How can a binder cover an oily patch while also satisfying the charges beside it? That is the problem posed by this site on ThiS, a sulfur carrier protein from Veillonella, where hydrophobic side chains lie near lysine, arginine and glutamate. The binder is a nanobody, numbered sequentially along its chain. Every structure and outcome here is computed rather than measured.

Target sequence: MEIIVNGESKLVVSNQLSVILDALGYTGKRFVVELNGVIISKETYTTTVLTAADRLEIVSFVGGG

Starting nanobody: QVQLQESGGGLVQAGGSLRLSCAASGTISSFIQVGWYRQAPGKEREFVAAIVANRYLQYADSVKGRFTISRDNAKNTVYLQMNSLKPEDTAVYYCAVGDDYTKNAEDIDYWGQGTQVTVSS

A model of the two together, with the target as the first chain:
Amino acid sequence: MEIIVNGESKLVVSNQLSVILDALGYTGKRFVVELNGVIISKETYTTTVLTAADRLEIVSFVGGG
Amino acid sequence: QVQLQESGGGLVQAGGSLRLSCAASGTISSFIQVGWYRQAPGKEREFVAAIVANRYLQYADSVKGRFTISRDNAKNTVYLQMNSLKPEDTAVYYCAVGDDYTKNAEDIDYWGQGTQVTVSS
Repeated sequence: MEIIVNGESKLVVSNQLSVILDALGYTGKRFVVELNGVIISKETYTTTVLTAADRLEIVSFVGGG
Repeated sequence: QVQLQESGGGLVQAGGSLRLSCAASGTISSFIQVGWYRQAPGKEREFVAAIVANRYLQYADSVKGRFTISRDNAKNTVYLQMNSLKPEDTAVYYCAVGDDYTKNAEDIDYWGQGTQVTVSS
């Protein structure tokens, strides 16, 4: 299915947010996920399900260290 | 290594207001989450409010419309304005920062020492 990630169309093979994040390379810490205007807390990544045309905004905090 | 120090707690009658402050030794805007948790006697720490990614304001359902989180970047300080206080709001309030947005206290990276808020009926 196609979703919008940071303003760009991406083809994903899963509808599970945790799996999608892993596939996009967002692992570990220091990022925030907004799904359709609502930020998602980390403990709910495994229970959040996307549908086609959903919009993800992922903000990474890349520090100097 | 960040140190957090809360202030502004005290005794207040139900319906009253208090403003909590949290001064930080490190730059709070460098964290994904800066916010407030609370712990009543015999209970676990619970999420109250947070500023996430320096822009998203999040509140527990029990405090929405009554509490407002804010910050002053120049003073490196986060605030919790608590209005319409209820006896159920009685707790030790903790400032918290972390590298993830989470509501689980177990995932918080740094805690303040806490400030007592007591709301009498």

Swapped residues always belong to the binder, and the partners they touch belong to the target.

## Variant 1: positions 31 and 103

The swaps are Phe31 to Ile in CDR1 and Lys103 to Ile in CDR3. Phe31 grazes Phe61, and Lys103 makes a backbone hydrogen bond to Glu43. Should the binder carry both, its predicted affinity falls, so the starting design stays. Ile103 keeps the bond, but Ile31 has no steady partner, and binder Ser30 loses its bond to target Arg30. Removing a positive charge near Glu43 may also hurt.

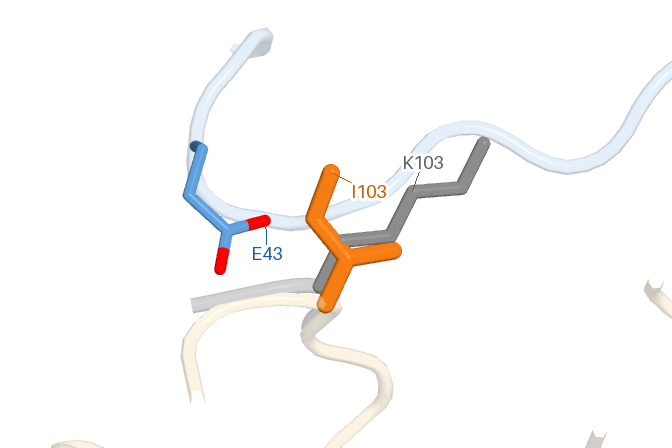
Lys103 to Ile beside target Glu43, with the old side chain gray, the new one orange and target residues blue. These views use one predicted model apiece and draw its polar contacts as dashes; a bond that most other predictions lack is treated as absent in the text.

## Variant 2: positions 30, 56 and 101

Next come Ser30 to Asp, Tyr56 to Trp and Tyr101 to Trp. Ser30's backbone bonds to target Arg30. Tyr56, in CDR2, hydrogen-bonds to Glu34 and touches Ile39, while Tyr101 covers Ile39, Ile40 and Ser41. Predicted affinity goes up, making this the best design so far. Trp56 loses the hydrogen bond but reaches Val32, and Trp101 releases Ile40 while keeping a backbone bond to Lys42. Broader rings may cover the hydrophobic surface better, though no swap is isolated.

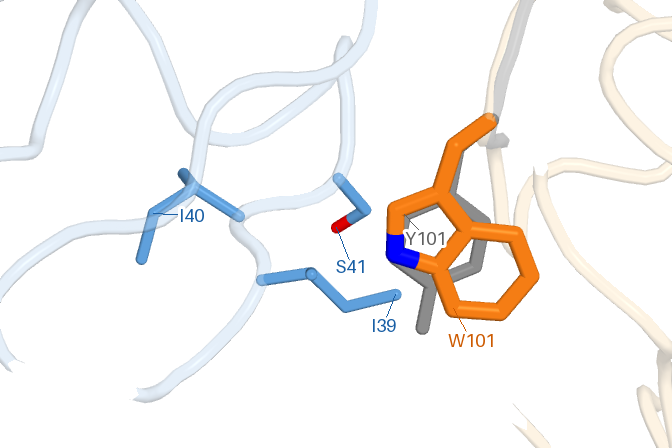
Tyr101 to Trp with target Ile39, Ile40 and Ser41.

## Variant 3: positions 58 and 103

This variant takes Gln58 to Leu where it touches Ile39, and Lys103 to Asp beside Glu43. Of the two designs, the best so far is the stronger predicted binder by a wide margin. Leu58 still meets Ile39, but Asp103 loses the backbone bond, and binder Asp107 now lies near Glu43. Repulsion between acids is a likely cost.

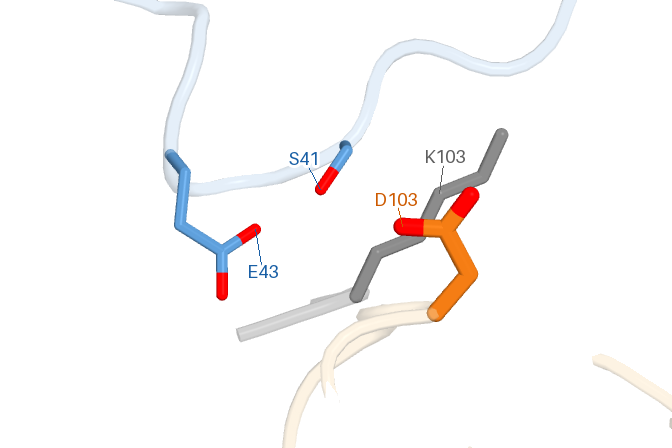
Lys103 to Asp with target Ser41 and Glu43.

## Variant 4: positions 32, 55 and 99

The swaps are Ile32 to Met, Arg55 to Lys and Asp99 to Ile. Ile32 nestles against target Arg30, Phe31, Val32 and Phe61, Arg55 has no steady partner, and Asp99 forms a salt bridge with Arg30. Relative to the best design so far, they greatly weaken the predicted association. No reliable complex emerges, perhaps because isoleucine cannot replace the charge pairing.

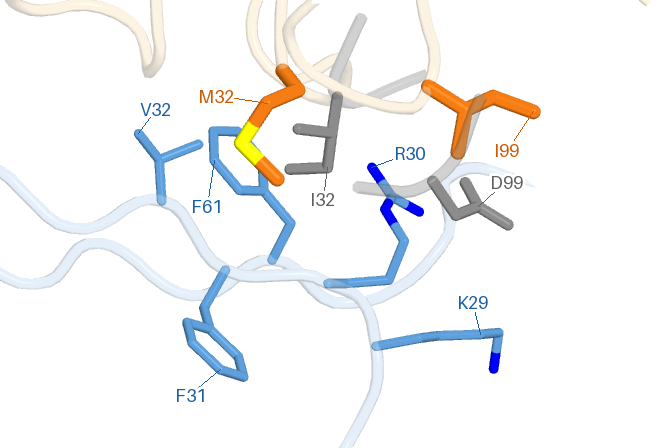
Ile32 to Met and Asp99 to Ile with target Lys29, Arg30, Phe31, Val32 and Phe61.

## Variant 5: positions 53, 101 and 102

Here the swaps are Ala53 to Gly, Trp101 to Leu and Thr102 to Pro. Ala53 touches Phe61, Trp101 covers Ile39 and Ser41, and Thr102 hydrogen-bonds to Glu43. With these changes, expected affinity drops steeply. The binder's placement becomes uncertain, plausibly because smaller side chains bury less surface and proline cannot donate a hydrogen bond.

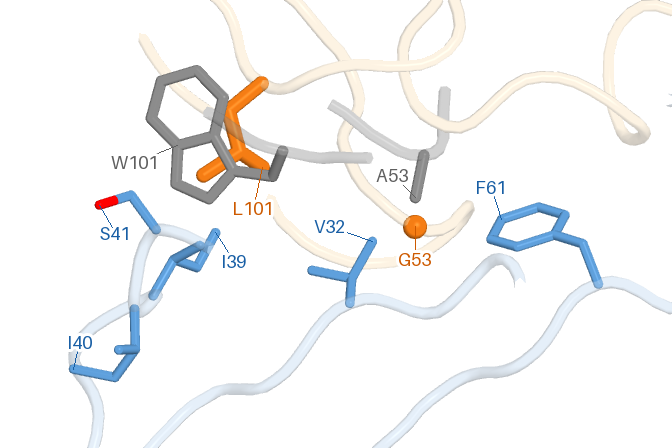
Trp101 to Leu and Ala53 to Gly with target Val32, Ile39, Ile40, Ser41 and Phe61.

## Variant 6: positions 29, 55 and 101

This variant combines Ser29 to Leu, Arg55 to Lys and Trp101 to Phe. Ser29 brushes Phe61, Arg55 makes no lasting contact, and Trp101 rests on Ile39 and Ser41. The affinity prediction points down. Yet Phe101 adds Ile40, and binder Trp56 and Asp100 gain hydrogen bonds, so the contacts do not explain the loss.

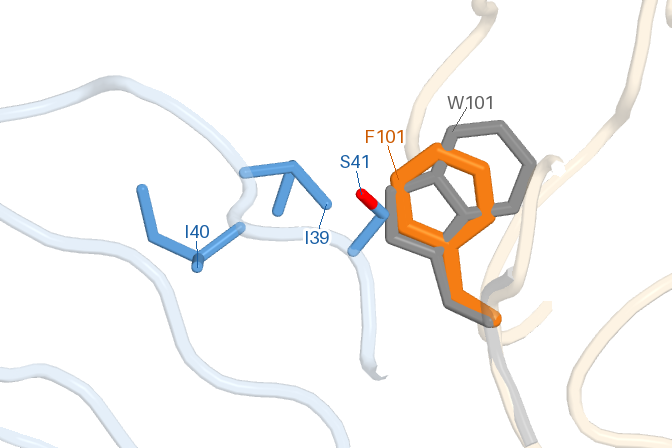
Trp101 to Phe with target Ile39, Ile40 and Ser41.

## Variant 7: positions 52 and 53

Both swaps lie in CDR2: Val52 to Phe against Val32 and Ile39, and Ala53 to Met against Phe61. Between this variant and the best design so far, the prediction heavily favors the latter. No dependable pose is found, suggesting that one or both larger side chains crowd the interface.

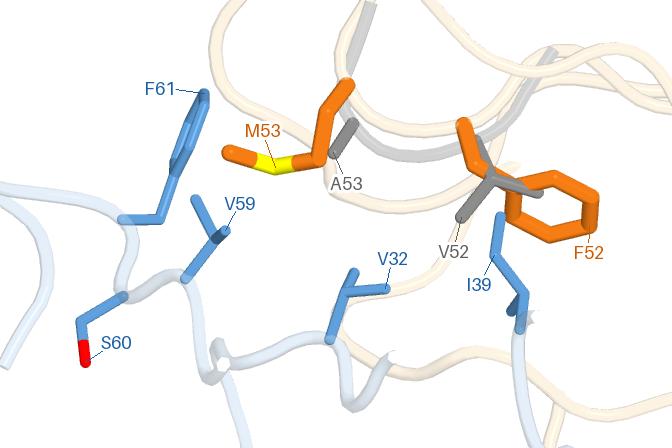
Ala53 to Met and Val52 to Phe with target Val32, Ile39, Val59, Ser60 and Phe61.

## Variant 8: positions 32 and 102

Ile32 to Ser alters the contact with target Arg30 through Val32 and Phe61, while Thr102 to Ser alters a partner of Glu43. Relative to the best design so far, the modelled association is much weaker. The pose is unresolved. Serine retains threonine's hydroxyl, so losing isoleucine's hydrophobic bulk seems the likelier cause.

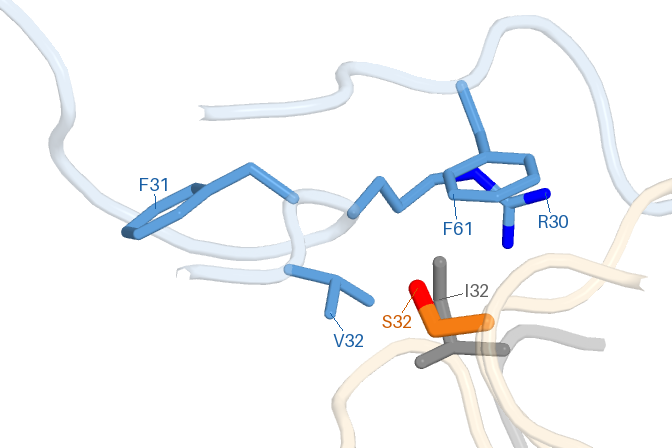
Ile32 to Ser with target Arg30, Phe31, Val32 and Phe61.

## Variant 9: positions 52 and 54

The swaps are Val52 to Tyr, facing Val32 and Ile39, and Asn54 to Leu, at the edge of Phe61. Should the binder carry them, its computed affinity falls sharply. As with Phe52, no trustworthy complex forms, hinting that position 52 lacks room for a ring.

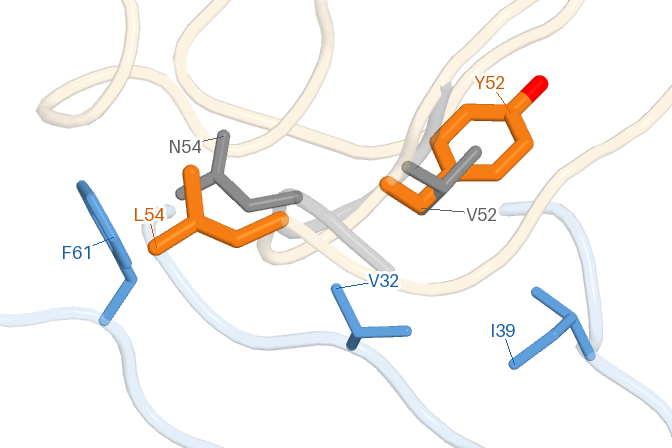
Val52 to Tyr and Asn54 to Leu with target Val32, Ile39 and Phe61.

## Variant 10: positions 30, 58 and 109

Now come Asp30 to Ser, Gln58 to His and Asp109 to Met. Asp30's backbone bonds to target Arg30, Gln58 touches Ile39, and Asp109 pairs with Lys29. Predicted affinity is far down. The binder cannot be placed reliably. Since the starting design accommodates Ser30, suspicion falls on His58 or the lost salt bridge.

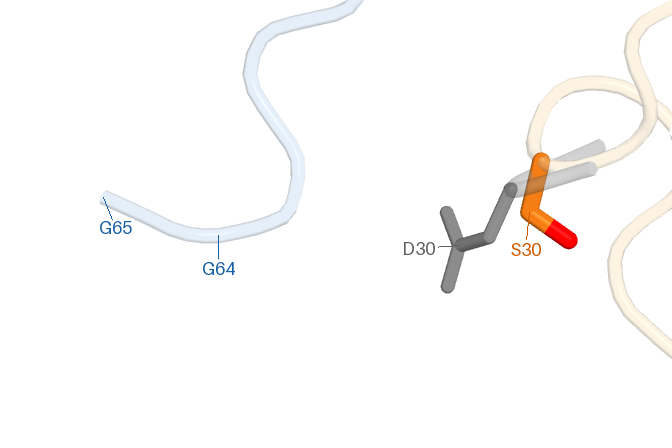
Asp30 to Ser with target Gly64 and Gly65.

## Variant 11: positions 30 and 53

This variant pairs Asp30 to Lys with Ala53 to Met. Asp30 holds target Arg30 through its backbone, and Ala53 touches only Phe61. Of the two designs, the variant is the better predicted binder and becomes the best so far. Lys30 keeps the backbone bond despite the charge reversal. Met53 spreads across Val32, Val59, Ser60 and Phe61, probably filling space that alanine leaves empty. This points to Phe52 as the trouble in variant 7.

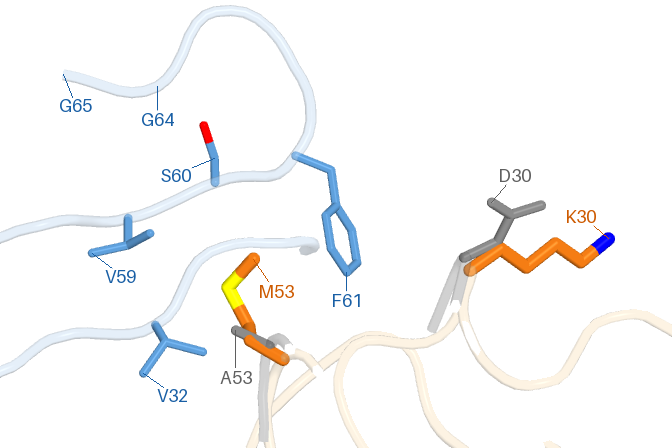
Ala53 to Met and Asp30 to Lys with target Val32, Val59, Ser60, Phe61, Gly64 and Gly65.

## Variant 12: positions 56, 100 and 104

The swaps are Trp56 to Tyr, Asp100 to Gly and Asn104 to Ser. Trp56 now covers Val32, Ile39 and Val59, Asp100 pairs with Lys42, and Asn104 skims Glu43. Against the new best design, they markedly weaken the predicted association. Tyr56 regains the Glu34 bond but leaves both valines, and Gly100 has no steady contact. One hydrogen bond apparently cannot repay the lost packing and salt bridge.

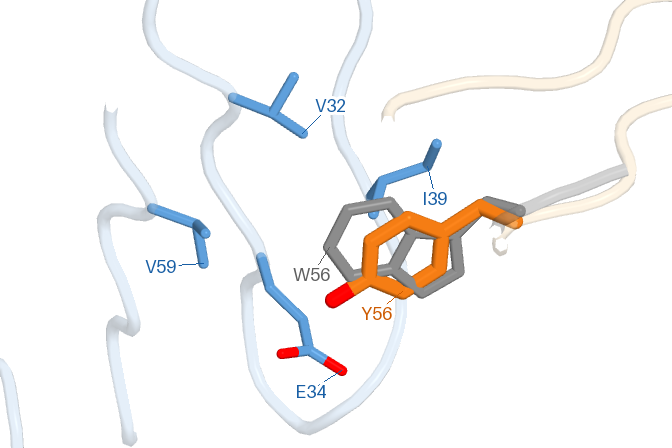
Trp56 to Tyr with target Val32, Glu34, Ile39 and Val59.

## Variant 13: positions 101 and 103

Trp101 to Thr replaces the ring over Ile39 and Ser41, and Lys103 to His changes the residue bonded to Glu43. With both, expected affinity falls a long way. Thr101 touches Val32 and bonds to the backbone of Ile40 and Lys42, but binder residues 58 and 101 both leave Ile39, and Thr102 releases Glu43. Polar bonds seem a poor substitute for covering Ile39.

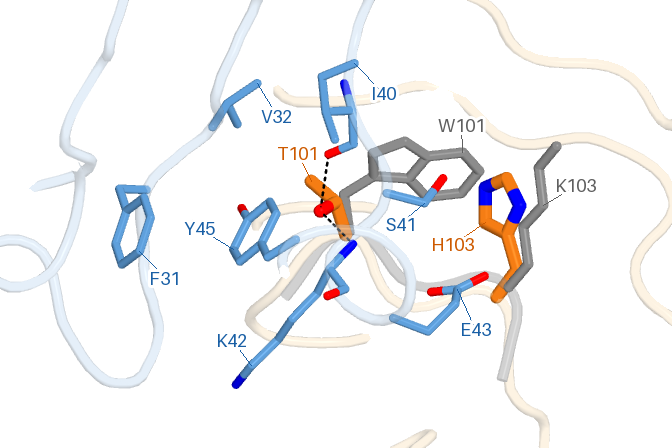
Trp101 to Thr and Lys103 to His with target Phe31, Val32, Ile40, Ser41, Lys42, Glu43 and Tyr45.

## Variant 14: positions 31, 54 and 109

Phe31 to Arg and Asn54 to Arg change two residues that graze Phe61, while Asp109 to Asn changes the partner of Lys29. The predicted affinity goes down. Arg31 sits near target Arg30, and Asn109 loses the salt bridge. Added positive charge probably suits this basic loop poorly.

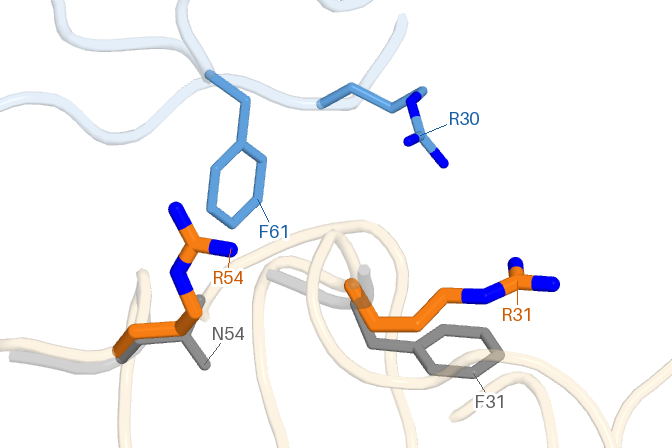
Phe31 to Arg and Asn54 to Arg with target Arg30 and Phe61.

## Variant 15: positions 31, 53 and 100

The swaps are Phe31 to Tyr, Met53 to Phe and Asp100 to Glu. Phe31 brushes Phe61, Met53 spans Val32 and Val59 through Phe61, and Asp100 touches Lys29 and pairs with Lys42. Of the two designs, the prediction prefers the variant, now the best so far. All three keep their partners, and binder Asp107 gains a salt bridge to Lys42. That pairing, or a snugger fit by the rigid Phe53 ring, may explain the gain.

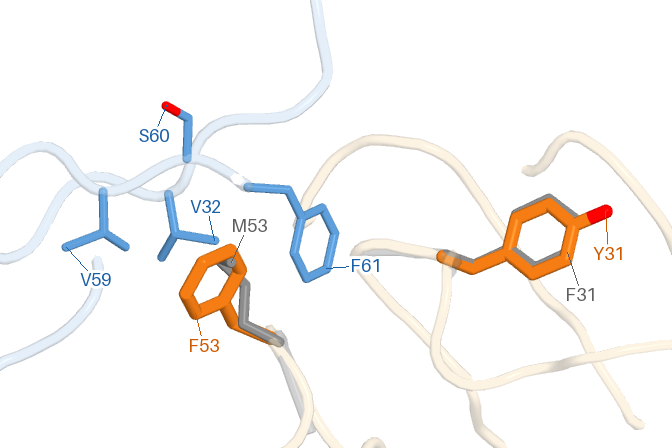
Met53 to Phe and Phe31 to Tyr with target Val32, Val59, Ser60 and Phe61.

## Variant 16: positions 30, 32 and 53

Next are Lys30 to Trp, Ile32 to Gly and Phe53 to Ile. Lys30 bonds to target Arg30, while Ile32 and Phe53 share Val32 and Phe61. Relative to the best design so far, the computed association weakens greatly. Trp30 reaches Gly63 and Gly64, but Gly32 scarcely meets the target, Ile53 loses Ser60, and binder Asp99 loses its backbone bond to Arg30. Peripheral contacts apparently cannot offset a hollowed center.

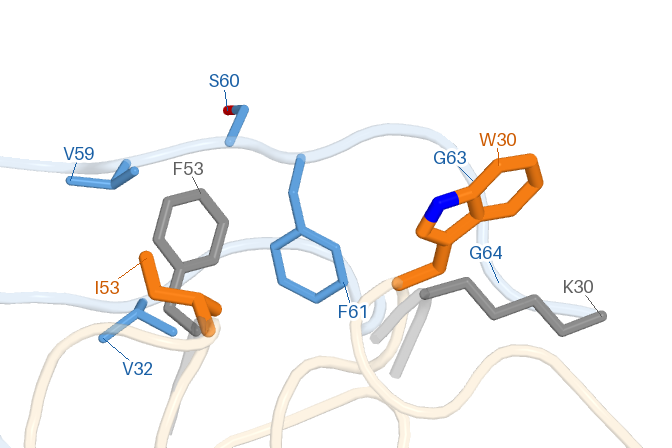
Phe53 to Ile and Lys30 to Trp with target Val32, Val59, Ser60, Phe61, Gly63 and Gly64.

## Variant 17: positions 32, 53 and 99

Ile32 to Leu and Phe53 to Lys alter the packing on Val32 and Phe61, and Asp99 to Pro alters the partner of Arg30. Should the binder carry all three, its predicted affinity plunges. Leu32 keeps its neighbors, but Lys53 brings charge to a hydrophobic patch and Pro99 loses the salt bridge, both plausible costs.

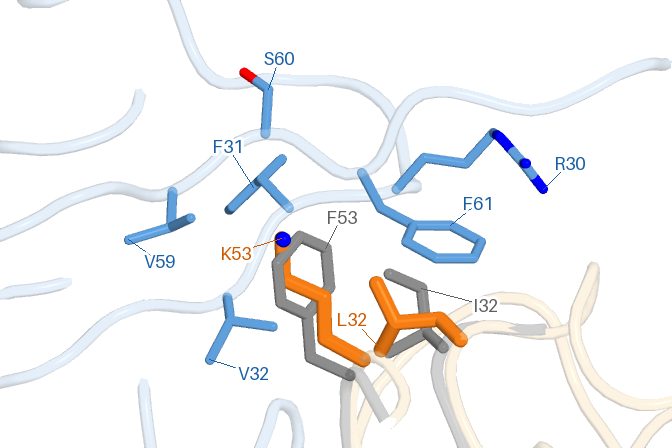
Ile32 to Leu and Phe53 to Lys with target Arg30, Phe31, Val32, Val59, Ser60 and Phe61.

## Variant 18: positions 32, 53 and 109

The swaps are Ile32 to Asp and Phe53 to Gly, both over Val32 and Phe61, and Asp109 to Ser at the Lys29 salt bridge. The affinity prediction is sharply down. No credible pose remains, probably because hydrophobic packing and a charge pair disappear together.

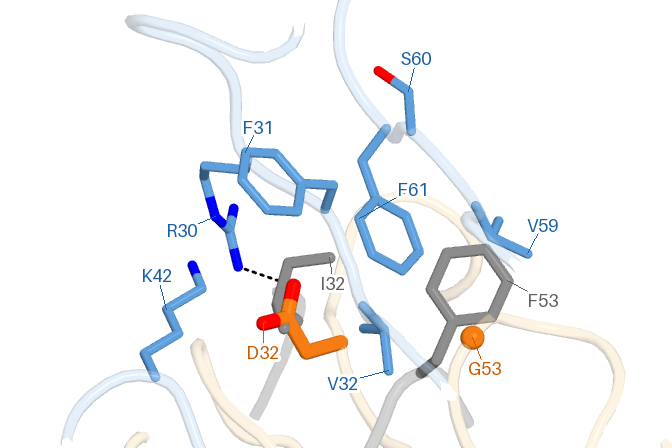
Ile32 to Asp and Phe53 to Gly with target Arg30, Phe31, Val32, Lys42, Val59, Ser60 and Phe61.

## What the target wants

Variant 15 is the overall best, with a confidently modelled interface and much stronger predicted binding than the start. It carries Lys30, Tyr31, Phe53, Trp56, Glu100 and Trp101.

Final nanobody: QVQLQESGGGLVQAGGSLRLSCAASGTISKYIQVGWYRQAPGKEREFVAAIVFNRWLQYADSVKGRFTISRDNAKNTVYLQMNSLKPEDTAVYYCAVGDEWTKNAEDIDYWGQGTQVTVSS

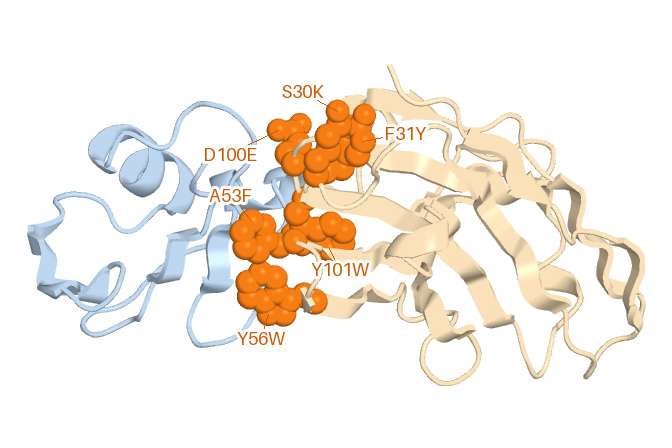
The final complex, with the target pale blue, the binder pale orange and side chains that differ from the start as orange spheres.

The predictions favor hydrophobic cover over target Val32, Ile39, Val59 and Phe61. On the binder, that means isoleucine at 32, a compact valine at 52, a large nonpolar residue such as phenylalanine at 53, and tryptophans at 56 and 101. Around this center, they favor acids at binder positions 99, 100, 107 and 109 to meet target Arg30, Lys42 and Lys29, with Thr102 and Lys103 holding Glu43.

They disfavor rings at 52, tiny or charged residues at 32 and 53, an acid at 103, arginine at 31, and the loss of salt bridges. Because every variant combines swaps, these preferences are inferred from patterns across variants.